The starting design was a helical minibinder of 89 residues, modelled against a sequence from the receptor-type tyrosine-protein phosphatase epsilon-like protein of the common wombat, Vombatus ursinus.

Target: MREWFRIQLSPFSLKGYRQKDYFIATQGPLPHTVEDFWRMVWEWKCHTTVMLTEVQEREQEKCFQYWPADGSVTHGEINIEIKSDTISEAISVRDFLVTFNQEKSRPVRQFHFHGWPEIGIPAEGKGMIDLIAAVQKQQQQTGNHPITVHCR

Starting design: MDRIQRIMVDNMGRQFKRYAKKGDQLAMLVVVIMFMFFEDVYKLYKAGKITKKELIKALRAIDKAFKRVMKEELGYDVNDDEFDRRLRQ

Folding the sequences together gives this model.
Amino acid sequence: MREWFRIQLSPFSLKGYRQKDYFIATQGPLPHTVEDFWRMVWEWKCHTTVMLTEVQEREQEKCFQYWPADGSVTHGEINIEIKSDTISEAISVRDFLVTFNQEKSRPVRQFHFHGWPEIGIPAEGKGMIDLIAAVQKQQQQTGNHPITVHCR
Amino acid sequence: MDRIQRIMVDNMGRQFKRYAKKGDQLAMLVVVIMFMFFEDVYKLYKAGKITKKELIKALRAIDKAFKRVMKEELGYDVNDDEFDRRLRQ
């Protein structure tokens, strides 16, 4: 992975606000960086990945398909098994079981948004608002773990 | 949509369009993350857990942190006062 950074925007002085963990912003995996991507997800204990791009559009590759369409794939020491793939017009949701070597597997959910880079005005950006709501719901259900967000 | 939520959303849209025009995907991604924090504190306000004044203070703090991240990680000087101006009205 050539570039990633942590993002923490929680307000320090807000009474009663539980400080959330951070987001990891990164570019989309490429064939030569996919192992580093999954290692990052594992090492930072991410349970959620947000994908804001497509694999390919108009003959140009935007992001490597870093997950298996069915069954499993291994990248380095990390095995990724797809457990479900719910395709929809705005957001596809994929559940993975991610295993590093002989350690206990972890579930990772991917939210794949198909409207990027649509202009995100809320009256016209309902898909983005729906994505944000789904990610927040996932975070409430799985605990306060870092979230990986990537573009192309 | 109430007035504060519209101000939040208009800010997201304005920032998103700015970096979409530049073709900077990472900057656009940081804008989305900023809005996730906005929505988080807005939910507390709608649930009655914080006051309107506390919400506005939190939104301004998130905006300041956003500007810091944009400068430090991506090199952008975000000189947009519209969000603060509308929140003070």

Helix 2 formed most of the interface. Its L26, L29, V30 and I33 lay across target strand residues including F5, I7, F23, A25 and V149, while F35, M36 and E39 met I132 on a target helix. Further along, F37 rested on target L9, S10 and F23, and D40 made a salt bridge with target K20. On one flank, helix 1 placed F16 against target W116; on the other, helix 3 covered target F5, L9, P11 and L14.

All structures and all changes in binding described here were computed, and none was checked by experiment. Each round mutated the incumbent, the best design up to that point, and mutations always refer to binder positions.

## Round 1: F16->E

F16->E was expected to weaken the complex greatly. The phenylalanine had rested on target W116, whereas the glutamate found no stable partner and the binder adopted a different pose. A negative charge probably suited this hydrophobic spot poorly. The starting design remained the incumbent.

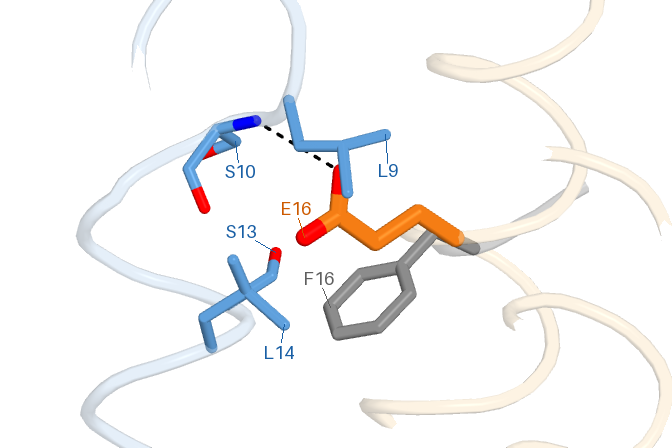
F16->E near target L9, S10, S13 and L14, with the old binder laid onto the new pose; the old side chain is gray, the new one orange and the target blue. Here and below, any dashes link polar atoms that lie close in one sampled model; the description keeps to bonds found in a majority of the models.

## Round 2: A58->E

Compared with the incumbent, A58->E gave equivalent predicted binding. The helix 3 residue kept target L14 and exchanged P11 for F12, while binder V41 lost target L14 and Y17. Gains and losses along this loop may have cancelled, and the mutation was dropped.

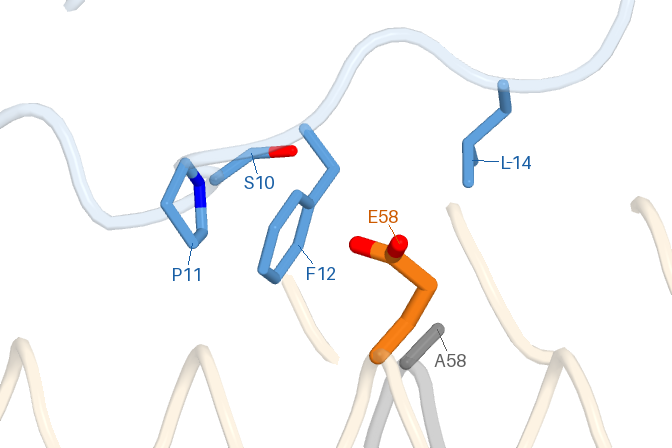
A58->E with target S10, P11, F12 and L14.

## Round 3: F16->Q + F35->L + E39->Q

With F16->Q + F35->L + E39->Q, predicted recognition of the target continued essentially unaltered. Q16 left target W116 and only grazed I121, L35 held on to target I132, and Q39 made just light contact nearby. None was kept, though neutral glutamine appeared more tolerable at position 16 than glutamate.

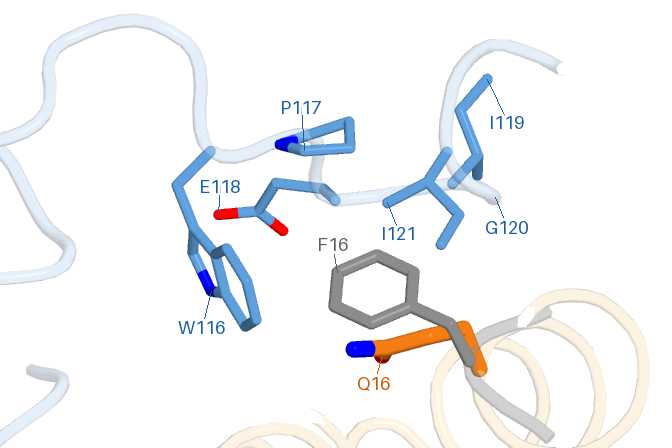
F16->Q with target W116 and the loop through I121.

## Round 4: F37->D

Predicted binding by the F37->D variant surpassed that of the incumbent. In place of the ring's packing on target L9, S10 and F23, the aspartate hydrogen-bonded to the L9 backbone. Binder V32 gained target L52 and F35 gained target M128, although D40 lost its salt bridge. A short polar group may have suited the loop's exposed backbone and let helix 2 settle differently. This variant became the incumbent.

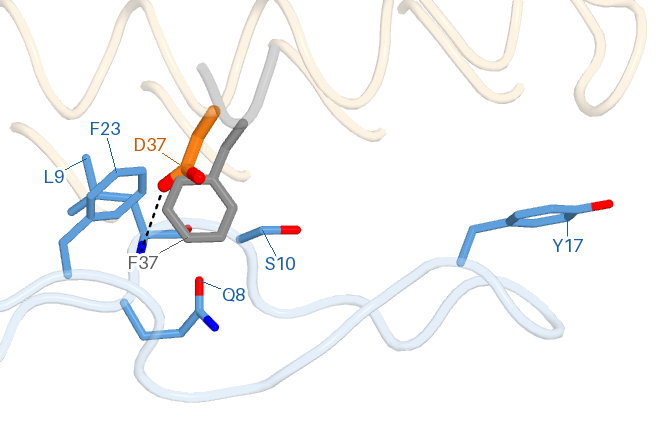
F37->D with target Q8, L9, S10, Y17 and F23.

## Round 5: F35->L

Binding was modelled for F35->L, and the mutation helped. Leucine kept target M128 and I132, and binder E39 picked up the I129 contact that the ring gave up. The smaller side chain perhaps fitted this target helix better, although round 3 had shown no gain with it in different company. It was carried forward alongside D37.

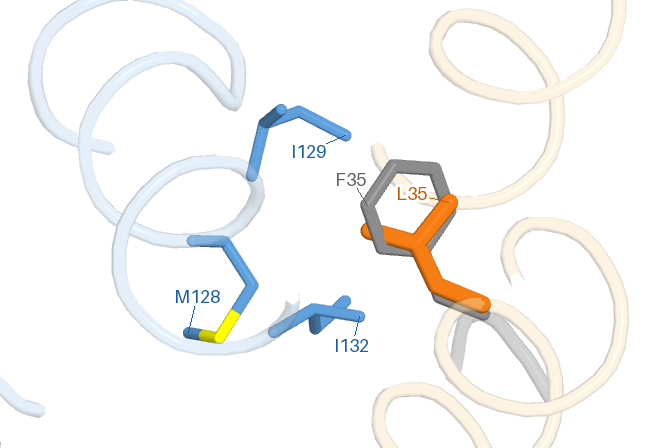
F35->L with target M128, I129 and I132.

## Round 6: M12->A + E39->W + A65->E

M12->A + E39->W + A65->E was expected to leave the complex about as stable. Position 12 had no lasting contact either way, and W39 met target I129 and I132 as glutamate had. The pose shifted, with position 65 trading target L9 for a hydrogen bond to the K15 backbone. The incumbent stayed.

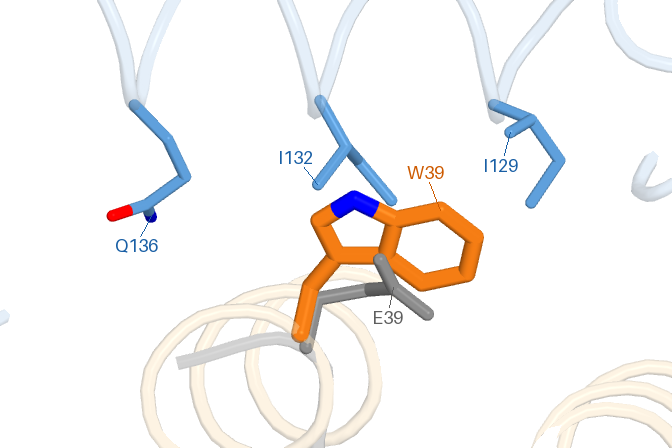
E39->W with target I129, I132 and Q136.

## Round 7: F16->L + E39->P + K43->R

F16->L + E39->P + K43->R produced far looser predicted binding than the incumbent. L16 still met target W116, but P39 and R43 only brushed the target, and binder Q25 lost its hydrogen bond to W116. Proline, which lacks a backbone NH, was the likeliest cause because it disrupts helices, but it was not tested alone. The set was discarded.

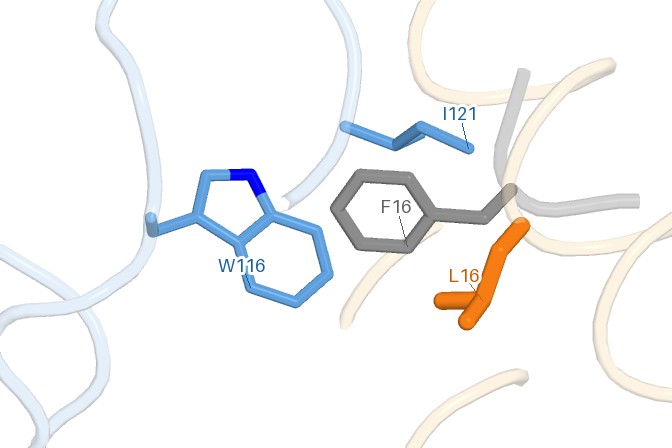
F16->L with target W116 and I121.

## Round 8: K49->E

When K49->E was modelled, recognition carried on much as before. This binder loop residue lost its contact with target Y17, which suggested that the contact contributed little. Lysine was retained.

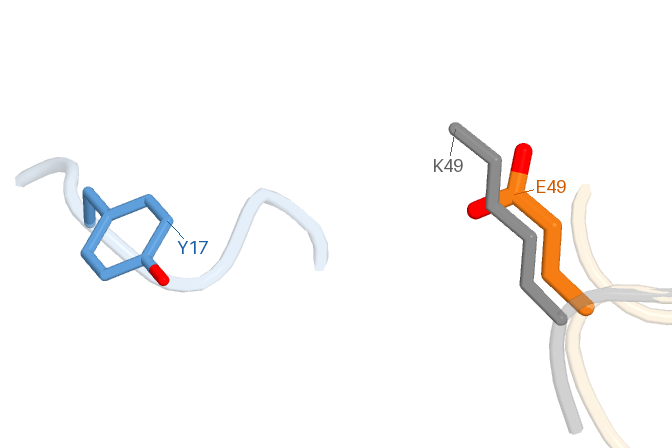
K49->E with target Y17.

## Round 9: D37->F + D40->S + E73->Q

Computed binding by the D37->F + D40->S + E73->Q variant trailed that of the incumbent. F37 recovered its old packing at the expense of the hydrogen bond to target L9. Position 40 swapped its bond to target Q136 for bonds to Y17 and Q19, while Q73 stayed on target F5. The decline agreed with round 4 but could not be assigned to position 37 alone. Nothing was kept.

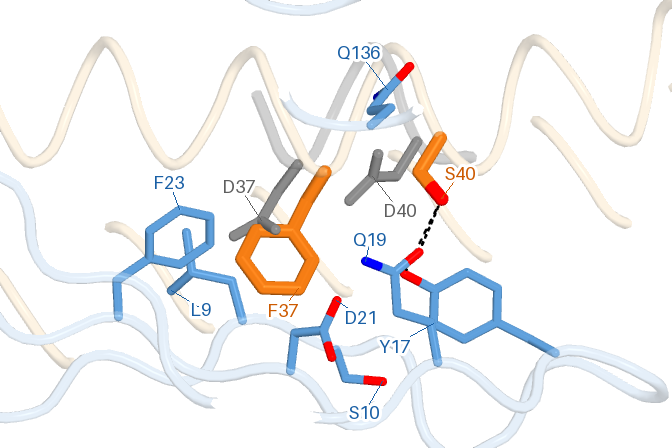
D37->F + D40->S with target L9, S10, Y17, Q19, F23 and Q136.

## Round 10: K17->R + L29->A + E73->R

K17->R + L29->A + E73->R helped binding in the prediction. Position 17 moved from target I121 to a glancing contact with I119 and G120, and R73 remained on target F5. Leucine 29 had touched target A25, V149, H150 and C151; alanine touched only V149.

Meanwhile, binder M12 reached target M128, F16 reached target C151, and Q25 moved its hydrogen bond from target W116 to the R152 backbone. A smaller residue 29 may have allowed closer seating, though no mutation was isolated. All three entered the incumbent.

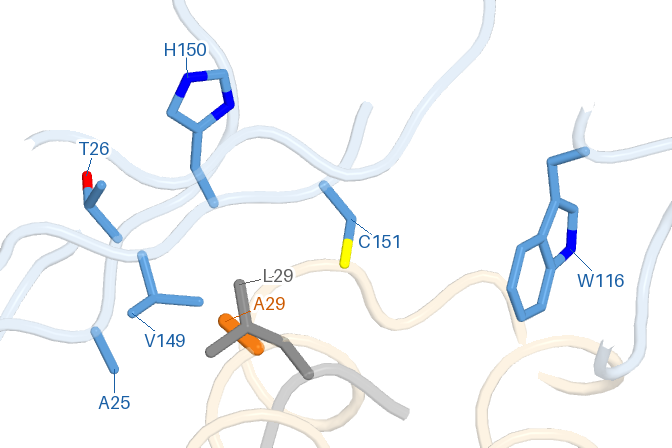
L29->A with target A25, T26, W116, V149, H150 and C151.

## Round 11: A29->R

A29->R was expected to weaken the complex severely. Arginine hydrogen-bonded to the target T26 backbone and touched C151, but the new contacts of M12, F16 and Q25 from round 10 disappeared. A long, charged side chain probably could not fit against these strands without displacing its neighbours. Alanine stayed.

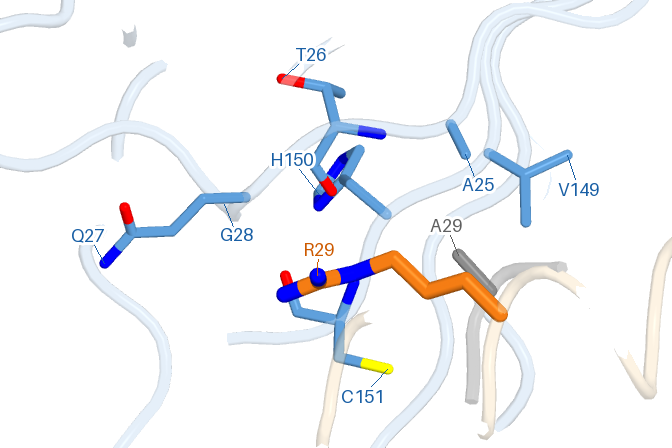
A29->R with target A25, T26, Q27, V149 and C151.

## Round 12: I33->F + L35->F + L44->A

Against the incumbent, I33->F + L35->F + L44->A yielded much looser modelled binding. F33 added target I24, F35 added target I129, and A44 still met target Y17. However, binder F16, I62 and V69 lost target C151, L9 and F5, respectively. The two central rings may have propped the flanking helices away. The incumbent was unchanged.

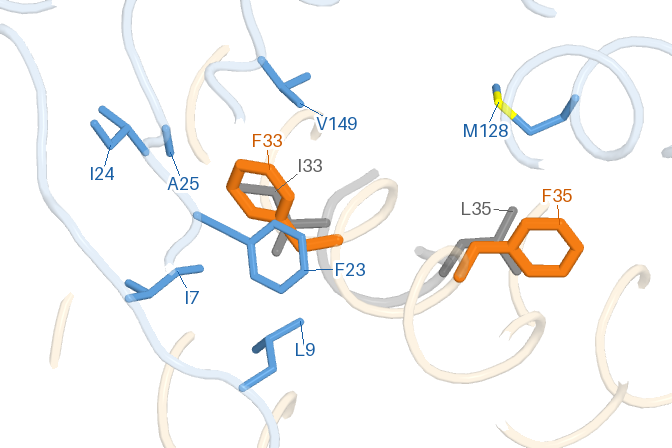
I33->F + L35->F with target I7, F23, I24, A25, M128 and V149.

## Round 13: A58->M

With A58->M in place, predicted recognition was largely unaltered. Alanine had just skimmed target P11 and L14, and methionine lay on F12. As in round 2, reaching that ring brought no evident benefit, so the mutation was left out.

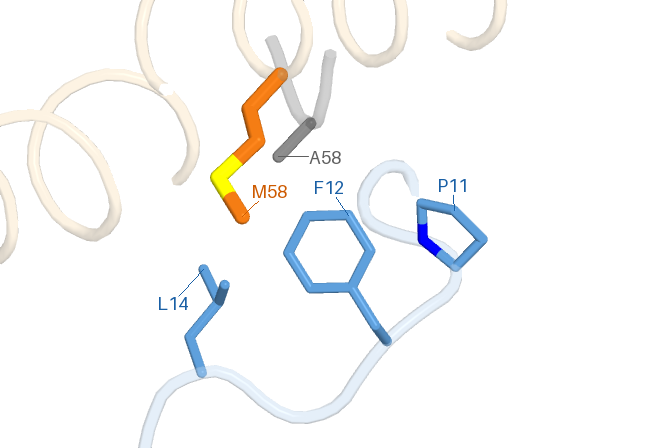
A58->M with target P11, F12 and L14.

## Round 14: L44->R

Modelled binding by the L44->R variant resembled that of the incumbent. Arginine preserved the contact with target Y17 and hydrogen-bonded to the G16 backbone, while binder K43 replaced D40 in bonding to target Q136. This edge seemed to have room for a charge without rewarding it, and leucine remained.

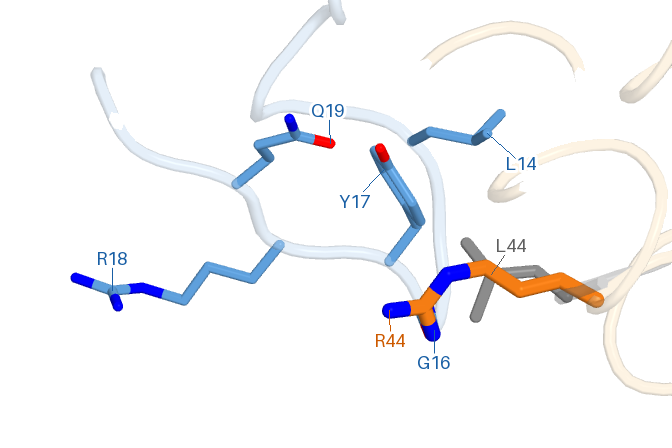
L44->R with target L14, G16, Y17, R18 and Q19.

## Round 15: R73->Y

Evaluated computationally, R73->Y neither helped nor hurt binding. Both side chains lay against target F5, so an aromatic partner apparently offered that ring no more than arginine did. The incumbent stood.

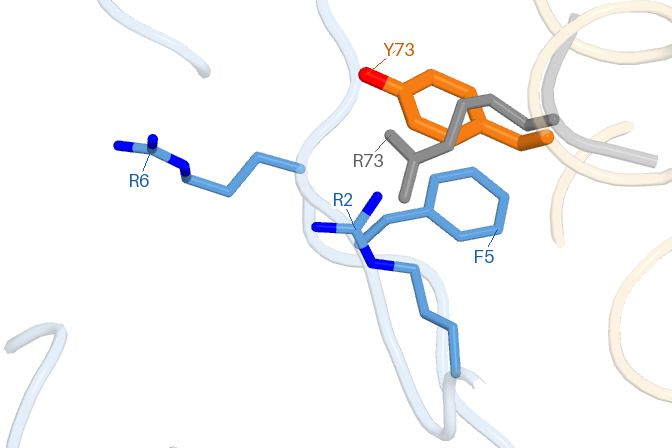
R73->Y with target R2, F5 and R6.

## Round 16: G13->F + F16->Y + R17->K

G13->F + F16->Y + R17->K was expected to make little difference to the complex. F13 made new contacts with target W116, E124 and G125. Y16 hydrogen-bonded to W116 but gave up target L52 and C151, and K17 had no stable partner. These changes may have offset one another, and none was adopted.

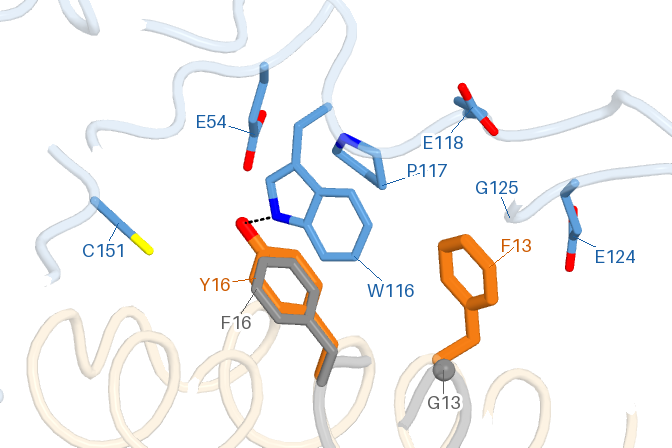
G13->F + F16->Y with target W116, E124, G125 and C151.

## Round 17: A20->R + A29->N + I33->F

Relative to the incumbent, A20->R + A29->N + I33->F gave far looser computed binding. R20 formed a salt bridge with target E54, N29 bonded to the target T26 and V149 backbones, and F33 again reached target I24. Yet binder F16 lost target C151 and Q25 lost target R152. Crowding at 29, 33 or both probably outweighed the new bonds, and the set was dropped.

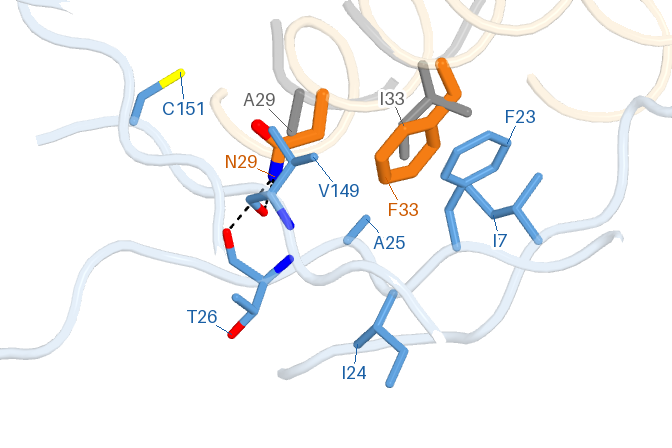
A29->N + I33->F with target I7, F23, I24, A25, T26 and V149.

## Round 18: F16->L + R17->K + R73->Q

Under F16->L + R17->K + R73->Q, predicted recognition held roughly steady. L16 kept target W116 and exchanged L52 and C151 for I121, which K17 also grazed. Q73 stayed on target F5 and hydrogen-bonded to R2. The incumbent was retained, but this tolerance of L16 strengthened the suspicion of proline in round 7.

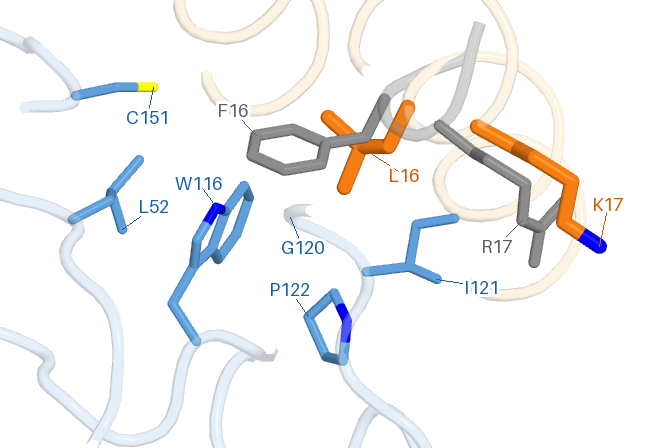
F16->L + R17->K with target L52, W116, G120, I121 and C151.

## What the target wanted

The best design came from round 10 and carried K17->R + L29->A + F35->L + F37->D + E73->R. It was predicted to bind far better than the start, with a confidently modelled interface.

Final design: MDRIQRIMVDNMGRQFRRYAKKGDQLAMAVVVIMLMDFEDVYKLYKAGKITKKELIKALRAIDKAFKRVMKERLGYDVNDDEFDRRLRQ

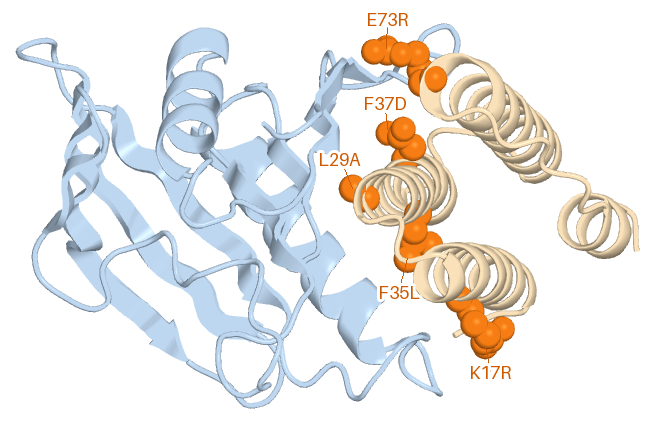
The final complex, with the target pale blue, the binder pale orange and side chains that differ from the start as orange spheres.

The predictions favored a compact hydrophobic face on helix 2. Binder L26, A29, V30, V32 and I33 covered the target strands, while L35 and M36 met the target helix around I132. Alanine at 29 did far better than arginine, and leucine at 35 improved on phenylalanine once D37 was present. Position 37 favored a short hydrogen-bonding residue, aspartate, beside target L9 and S10. Polar anchors in the final model also joined binder Q25 to target R152, and D40 to target K20 and Q136.

On the flanks, the predictions favored an uncharged residue at 16, near target W116, and helix 3 covered target F5, L9 and P11. Positions 44, 49, 58 and 73 accepted quite different side chains with little effect.

The models argued against glutamate at 16 and arginine at 29. Phenylalanine at 33, asparagine at 29 and proline at 39 were also suspect, though seen only in combinations. Extra contacts at a mutated residue did not ensure better predicted binding; fit across the whole face appeared to matter more.